The binder covers a mixed surface on a DUF424 domain-containing protein from Thermoprotei: several strands, a short helical stretch and adjoining loops, with nonpolar side chains lying among charged ones. The binder is an antibody Fv made of heavy-chain (HC) and light-chain (LC) variable domains. Every structure and binding change described here is a computational prediction, not an observation.

Target sequence: MAGKESNLVYVKEFESSGELIVAVCDSDLLGKTISDDKISVYIDPVFYGGRLIDIEEALRLIDRSTIANLFGSKIVTAAMEKGLVHPDSVIEINGVLHAQIIKVF

Starting binder: VH: EVQLQQSGAEVVRSGASVKLSCTASGFLLRLLIVHWVKQRPEKGLEWIGWIFSDFGNAYVPKFQGKATMTADTSSNTAYLQLSSLTSEDTAVYYCNAYNPFALNFKDYWGQGTLVTVSA VL: DIVMTQSQKFMSTSVGDRVSITCKASQNIGEMVAWYQQKPGQSPKLMIYSASQRATGVPDRFTGSGSGTDFTLTISNMQSEDLADYFCQQVYGDIYTFGAGTKLELK

Modelled complex:
């Protein structure tokens, strides 16, 4: 069970009129602030605090999304491995990976 | 810079309804998460709920049925409607917003709207 | 509902003092606490989030600490402009609640 929970991420879905916004964060980041000397981001439970799901399900949701906002090395690394995120678009904030995916039709 | 301008003070009769507005400038309301907060003079702050355009919302249970949050993206305005007003609804109501996509967390507050419920 | 308890409604203090305002959550909420300052006639101002992170523009004399159920806002070298009401807020999940507030007053 511990290994299964360590593969879990928070996902929250916001859907309207054919647009799907997906906010994903590694499970240990919810409610925390990720900051360095230029950037300060609060991982707000209102935006990220949805379901705890396995990374594979999260990747399927990211693939279907029109906008995905990702925080954490687990989910961002997994998304890169699946080709959903280009490595050049990934940034690092005080050791935490972040990616934002915006799809154009 | 995001700014939130709230509608003016209201004096309304017990049992009536009132609709308060919160207009954003400097950013699209569609991409802001808006919170509504109630404050009575002798009480602290009470969170009512959040609204994210037409994507979603949630209410604290005590405000379900009392409060209705809506958003109109064409006018860049969020609304709070309060129904079946009683003296307990006399308060200042604030809107608060932030951009969940921004890389620098900052929230923005409206100036507050005083609602006074008369008998 | 998660209840946030600020046991002291008023605190008397003097300029230069170290002041500690406490807040207790009715359940474990990790570090998901914010602190707000409010002066008469003004909107609340975010001071601390994530239990210990200072918001932009907040002086270094404000520090937040705690996790789980017990949280503290500390003002070192208290200044006259720090006289205000202070509210803790839990941001655990979709439902937020505020503490009842603590008003700092001059002795």
């Amino acid at each position: 069970m511990a290994g299964k929970e360590s593969n879990l991420v928070y996902v929250k879905e916001f859907e309207s009129s054919g647009e799907l916004i997906v906010a994903v964060c590694d499970s240990d980041l919810l409610g925390k602030t990720i900051s360095d000397d230029k950037i300060s981001v609060y991982i707000d439970p209102v935006f990220y605090g949805g379901r705890l799901i396995d990374i594979e399900e999260a990747l399927r949701l990211i693939d279907r999304s029109t906008i995905a906002n990702l925080f954490g090395s687990k989910i961002v690394t997994a998304a890169m491995e699946k080709g959903l995120v280009h490595p050049d678009s990934v940034i690092e904030i005080n050791g935490v990976l972040h990616a934002q995916i915006i799809k154009v039709f | 810079e995001v700014q939130l301008q709230q509608s003016g003070a209201e004096v309304v009769r017990s049992g009536a309804s009132v609709k308060l507005s919160c207009t954003a400038s400097g950013f699209l309301l569609r991409l802001l998460i808006v919170h509504w907060v109630k404050q009575r003079p002798e009480k602290g702050l009470e969170w009512i709920g959040w609204i994210f355009s037409d994507f979603g919302n949630a209410y604290v249970p005590k405000f379900q049925g009392k409060a209705t949050m809506t958003a109109d993206t064409s006018s860049n305005t969020a609304y709070l409607q309060l129904s079946s007003l009683t003296s307990e609804d006399t308060a200042v109501y604030y809107c608060n917003a932030y951009n969940p996509f921004a890389l620098n967390f900052k929230d923005y507050w409206g100036q507050g709207t005083l609602v006074t419920v008369s008998a | 509902d998660i209840v946030m308890t600020q046991s002291q409604k008023f605190m008397s203090t003097s300029v230069g003092d170290r002041v500690s305002i406490t807040c207790k959550a009715s359940q474990n909420i990790g570090e998901m606490v914010a602190w707000y300052q409010q002066k008469p006639g003004q909107s609340p101002k975010l001071m601390i989030y994530s239990a210990s992170q200072r918001a932009t523009g907040v002086p270094d004399r404000f520090t937040g600490s705690g996790s789980g159920t017990d949280f503290t806002l500390t003002i070192s070298n208290m200044q006259s402009e720090d006289l205000a009401d202070y509210f803790c807020q839990q941001v655990y999940g979709d439902i937020y609640t505020f503490g009842a507030g603590t008003k700092l007053e001059l002795k």

Numbering runs sequentially along each chain rather than following an antibody scheme. Binder residues carry HC or LC, and unprefixed residues belong to the target. Each step is compared with the baseline, the best design up to that point.

At the start, HC CDR-H1 and CDR-H2 lie over F14, I21, V46 and F47, while CDR-H3 runs along the stretch from K38 to Y42. LC CDR-L1 and CDR-L2 meet L30, G31 and T33, and CDR-L3 reaches K12, D44 and V46.

## Step 1: HC 31

With HC L31R, predicted affinity goes up. The leucine in CDR-H1 has no steady contact with the target, whereas the arginine forms a salt bridge with E19. Its neighbour HC R30 already pairs with E19 and now also hydrogen-bonds to the S16 backbone, though LC S50 loses its bond to the G31 backbone. A long, positive side chain probably pays here because it can reach a nearby carboxylate. The swap enters the baseline.

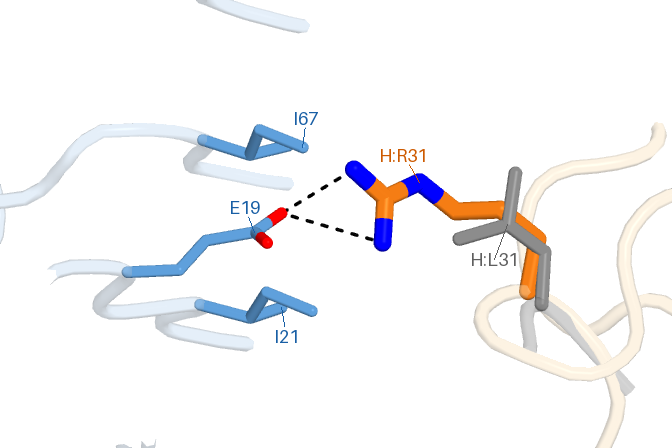
HC L31R beside E19, I21 and I67, with the old side chain gray, the new one orange and target residues blue. Throughout, dashed lines are the polar contacts of just the one model drawn; the discussion ignores those that don't recur across predictions.

## Step 2: HC 35 and 55

In the model, HC H35W with HC F55W makes the Fv bind the target no differently. Either residue at HC 35 only grazes V46. In CDR-H2, tryptophan covers the same residues as phenylalanine: F14, E15, S16, E19 and I21. HC D54 gains packing against S16, but the HC R30 bond to S16 disappears, along with the HC R31–E19 and LC D94–K12 salt bridges. The larger rings find no new partners, and neither is kept.

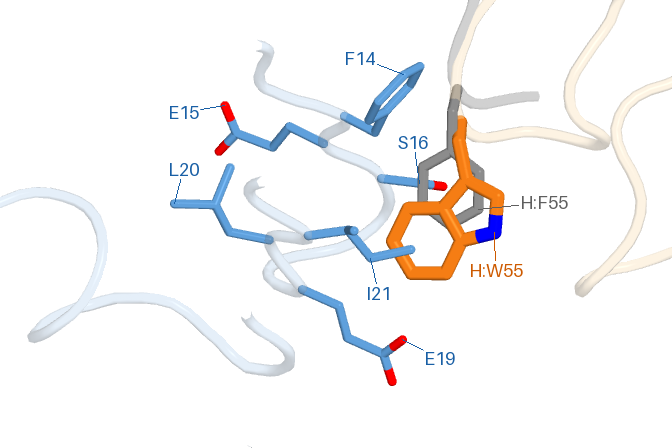
HC F55W with F14, E15, S16, E19, L20 and I21.

## Step 3: HC 33 and LC 94

Predicted binding strength for HC I33L with LC D94E seems level with the baseline. Leucine rests on V46 and F47 just as isoleucine does. In CDR-L3, the longer glutamate gives up the salt bridge with K12 and merely brushes G49, suggesting that this ion pair contributes little. The baseline stands.

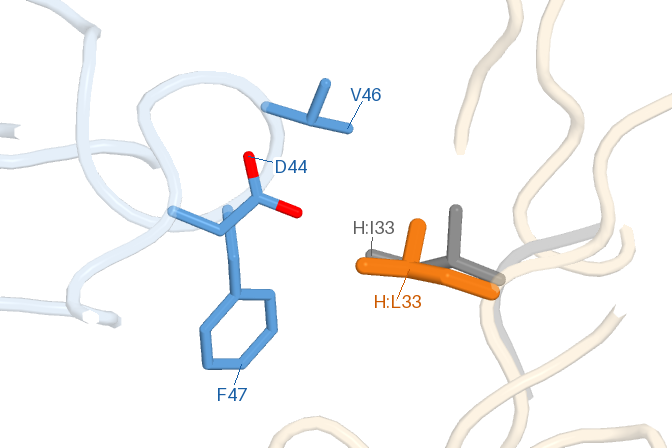
HC I33L with D44, V46 and F47.

## Step 4: LC 30 and 53

LC G30E and LC Q53Y together raise the computed affinity. Glutamate gives CDR-L1 a salt bridge with K32 where glycine had no steady contact. In CDR-L2, tyrosine keeps the glutamine's packing on T33 and extends it to S35. LC M32 gains contact with P45, while LC V91 loosens from Y42 and the LC D94–K12 bridge is lost. Charge pairing and broader coverage of the strand are both plausible contributors, and both swaps are carried forward.

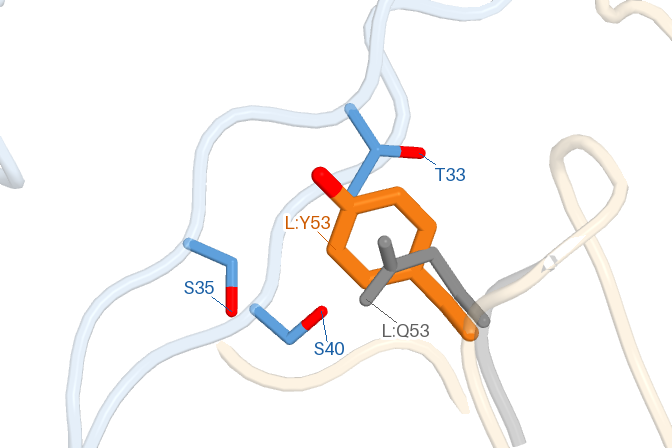
LC Q53Y with T33, S35 and S40.

## Step 5: HC 50 and 98

HC W50L with HC Y98K leaves the Fv binding about as well as before, by prediction. The smaller leucine retains V46 but no longer reaches F14. In CDR-H3, lysine loses the tyrosine's hydrogen bond and packing with D44 and forms no salt bridge, despite its complementary charge. HC I33 also comes away from F47, and HC F52 from I21. The contacts do not explain why these losses cost so little. Neither swap is adopted.

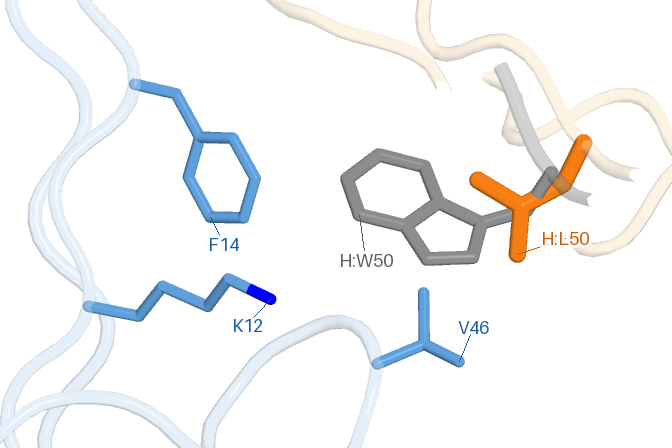
HC W50L with K12, F14 and V46.

## Step 6: LC 91

For LC V91N, modelled binding strength appears to match the baseline. Valine in CDR-L3 hardly meets Y42, while the asparagine amide hydrogen-bonds to it. Meanwhile HC N104 loses its bond to the K38 backbone and LC M32 leaves P45. The gain and losses may cancel, and valine stays.

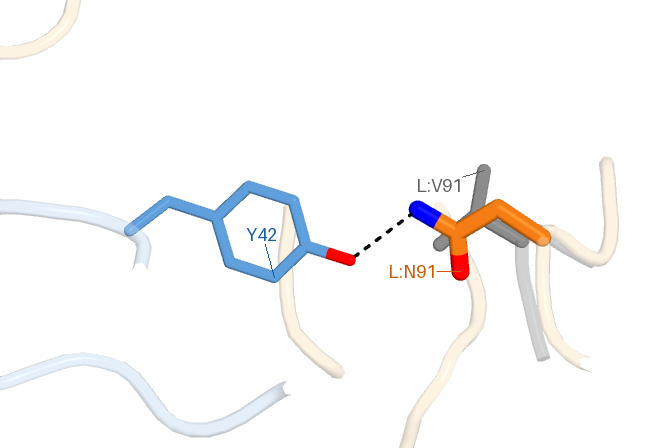
LC V91N with Y42.

## Step 7: HC 30 and LC 50

With HC R30V and LC S50D, predicted affinity goes down. Valine is short and uncharged, and cannot replace the arginine's salt bridge with E19. Aspartate keeps the serine's hydrogen bond to T33, adds one to its backbone and packs against K32 and T33, while LC Y53 loses S35. The missing salt bridge is a likely cost, but the aspartate may also crowd its site. Both are dropped.

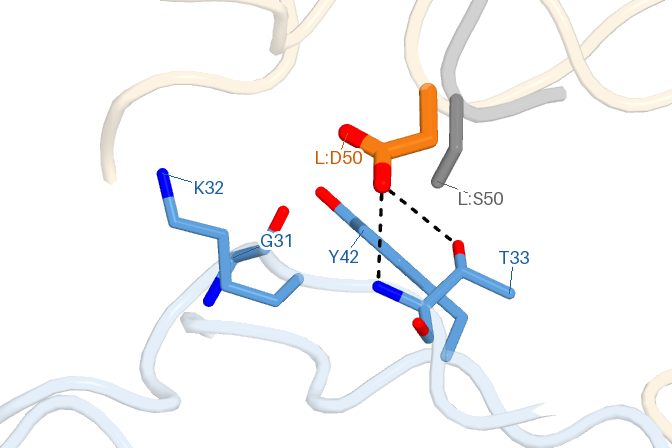
LC S50D with G31, K32, T33 and Y42.

## Step 8: LC 53

LC Y53H is expected to make no real difference to binding. The smaller ring still sits on T33 but falls short of S35. Contact with S35 therefore seems dispensable, which hints that it was not the main source of the gain in step 4. Tyrosine remains in the baseline.

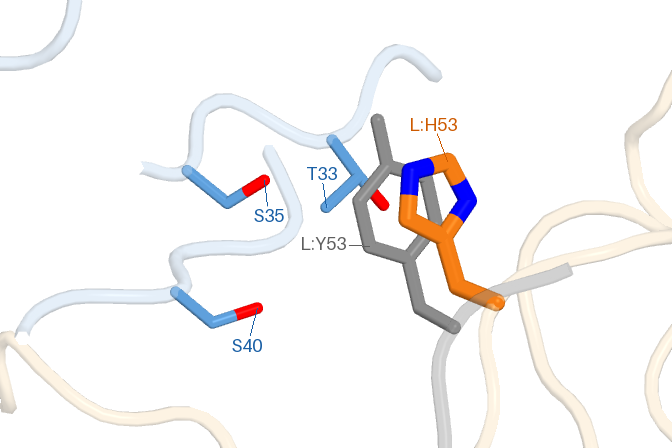
LC Y53H with T33, S35 and S40.

## Step 9: LC 50

Computed binding strength for LC S50H is far lower than for the baseline. Histidine trades the serine's hydrogen bond to T33 for one to the G31 backbone, and packs on K32 and T33. Around it, the LC E30–K32 salt bridge breaks, and both LC Y49 and HC F105 lose their packing on Y42. The ring probably needs more room than this site offers, gaining contacts at its neighbours' expense. Serine stays.

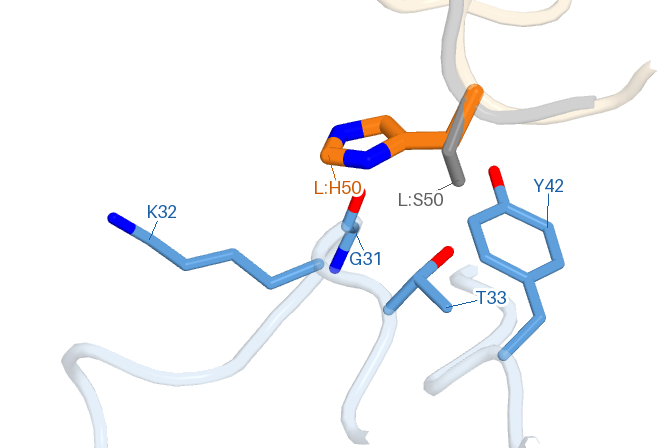
LC S50H with G31, K32, T33 and Y42.

## Step 10: HC 31 and LC 32

HC R31S with LC M32L lowers the predicted affinity. Serine removes the salt bridge with E19 gained in step 1. The branched leucine keeps the methionine's contact with G31 but misses P45. HC F101 also loses I67, and LC Y53 loses S35. The result fits a useful role for arginine at HC 31, although the two swaps cannot be separated. Neither is kept.

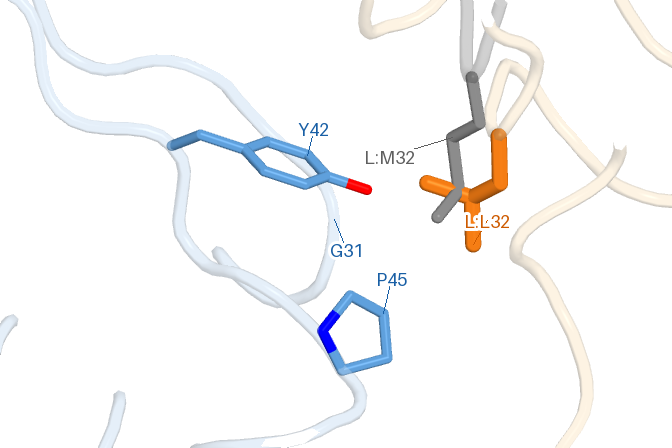
LC M32L with G31, Y42 and P45.

## Step 11: HC 33

According to the model, HC I33E makes the Fv bind the target far worse. Isoleucine lies against both V46 and F47; glutamate keeps only V46 and brings a negative charge close to D44. HC Y98 loses its packing on D44, HC N104 its bond to the K38 backbone, and LC Y49 its packing on T33. Like-charge repulsion and the cost of placing a carboxylate on a nonpolar patch are the likely causes. The swap is discarded.

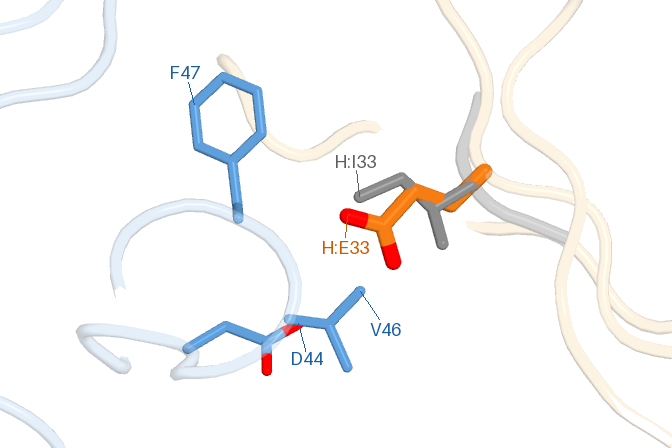
HC I33E with D44, V46 and F47.

## Step 12: HC 33

With HC I33L alone, predicted binding strength seems level with the baseline. Leucine preserves the packing on V46 and F47, and the only loss is the LC Y53 contact with S35. Set beside the glutamate result, this suggests that nonpolar character matters more here than exact branching. Isoleucine is retained.

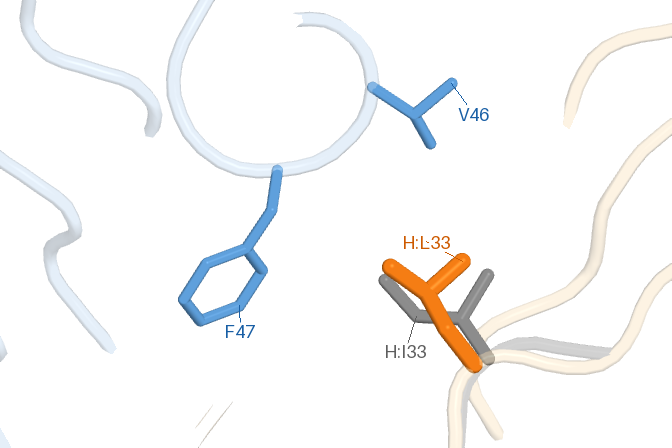
HC I33L with V46 and F47.

## Step 13: HC 98 and 105

For HC Y98N with HC F105H, computed affinity stays flat. Asparagine gives up the contacts with D44. Histidine keeps the main-chain hydrogen bond with S40, which needs no particular side chain, but loses the packing on Y42. LC V91 now packs on Y42 and hydrogen-bonds to it through its own backbone, and the LC D94–K12 bridge returns. These gains may offset further losses: HC N104 from K38, LC M32 from P45 and LC Y49 from T33. The baseline is unchanged.

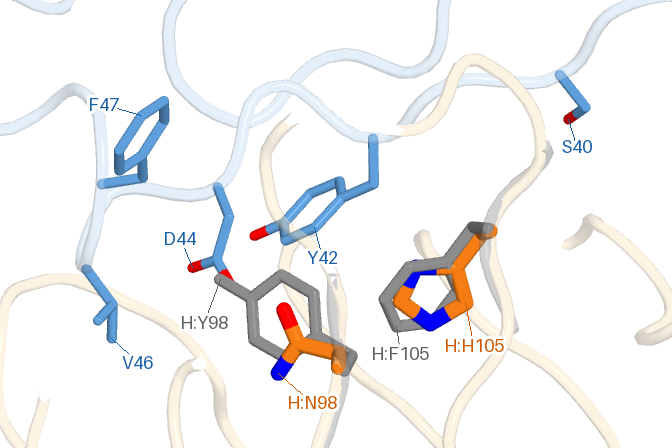
HC F105H and HC Y98N with S40, Y42, D44, V46 and F47.

## Step 14: HC 103 and LC 96

HC L103Y with LC Y96G is predicted to make the Fv bind less well. Tyrosine at HC 103 packs on I39, V41, I91 and H98 as leucine does, and adds a hydrogen bond to H98. However, main-chain bonding to S40 shifts from HC 103 and HC F105 to HC N104, and HC F105 leaves Y42. Glycine at LC 96 removes a ring that rested on V46. Either the disturbed CDR-H3 pairing or the lost cover on V46 could be responsible, and both swaps are dropped.

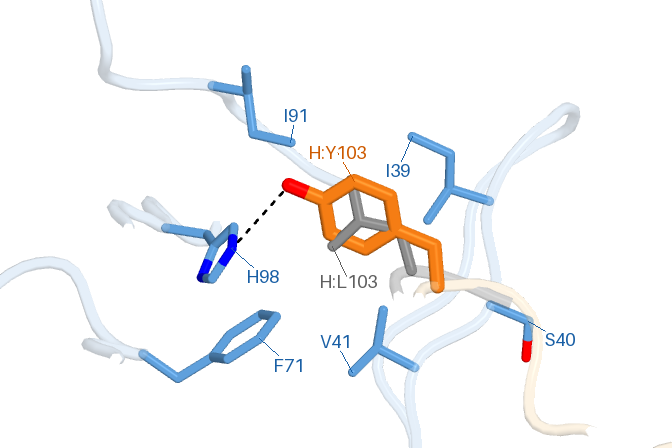
HC L103Y with I39, S40, V41, F71, I91 and H98.

## Step 15: HC 98 and 107

Modelled binding strength for HC Y98N with HC D107L seems higher than for the baseline. Asparagine only skims D44, where tyrosine had packed and hydrogen-bonded, and neither residue at HC 107 makes steady contact with the target. The contacts do not account for the gain. An effect on CDR-H3 shape or overall charge is possible, but neither swap is tested alone. Both join the baseline.

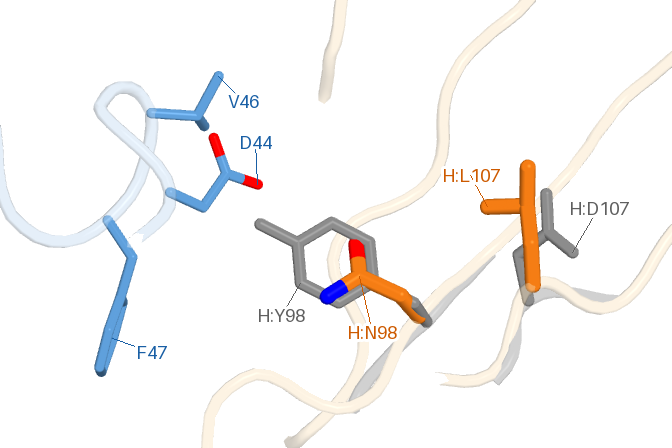
HC Y98N and HC D107L with D44, V46 and F47.

## Step 16: HC 98 and LC 96

With HC N98P and LC Y96R, predicted affinity falls. Proline loses the asparagine's faint contact with D44. Arginine forms a salt bridge with D44, replacing a tyrosine that here only lightly touches D44 and V46. Proline may strain CDR-H3, or the charged arginine may be costly beside the nonpolar patch. Neither swap is kept.

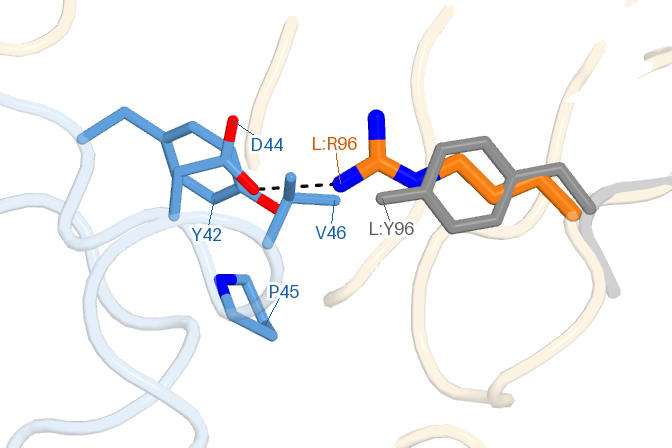
LC Y96R with Y42, D44, P45 and V46.

## The resulting design

The best design is the one from step 15, carrying HC L31R, HC Y98N, HC D107L, LC G30E and LC Q53Y. It is predicted to bind far better than the start, and its interface is modelled with confidence.

Final binder: VH: EVQLQQSGAEVVRSGASVKLSCTASGFLLRRLIVHWVKQRPEKGLEWIGWIFSDFGNAYVPKFQGKATMTADTSSNTAYLQLSSLTSEDTAVYYCNANNPFALNFKLYWGQGTLVTVSA VL: DIVMTQSQKFMSTSVGDRVSITCKASQNIEEMVAWYQQKPGQSPKLMIYSASYRATGVPDRFTGSGSGTDFTLTISNMQSEDLADYFCQQVYGDIYTFGAGTKLELK

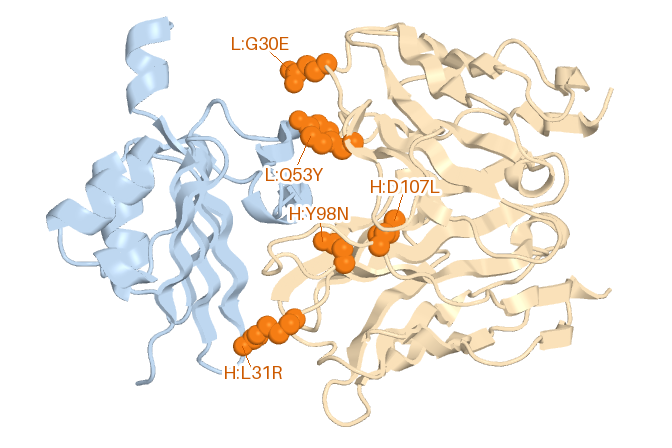
The whole final complex, with the target pale blue, the binder pale orange and side chains that differ from the start shown as orange spheres.

## What the target wants

The predictions favor a nonpolar centre flanked by complementary charges. HC I33, HC W50, HC F52, HC F55, HC P100 and HC F101 cover the patch formed by F14, I21, V46 and F47. HC 33 needs an aliphatic side chain, with isoleucine and leucine serving equally. In CDR-H3, HC L103 packs on I39, V41, I91 and H98, and it joins HC F105 in main-chain pairing with S40, while HC F105 and LC Y49 rest on Y42.

Around this centre, the favored arrangement has arginines at HC 30 and HC 31 for E19, glutamate at LC 30 for K32, a small serine at LC 50 bonding to T33, and a ring at LC 53. HC N98 and HC L107 are favored as a pair, for reasons the contacts leave open.

The clearest things to avoid are an acid at HC 33, close to D44, and a bulky ring at LC 50. Variants that remove either CDR-H1 arginine or replace LC Y96 also lose predicted affinity, though always alongside a second swap. An added hydrogen bond or salt bridge is no guarantee of a predicted gain, especially when it unsettles neighbouring contacts.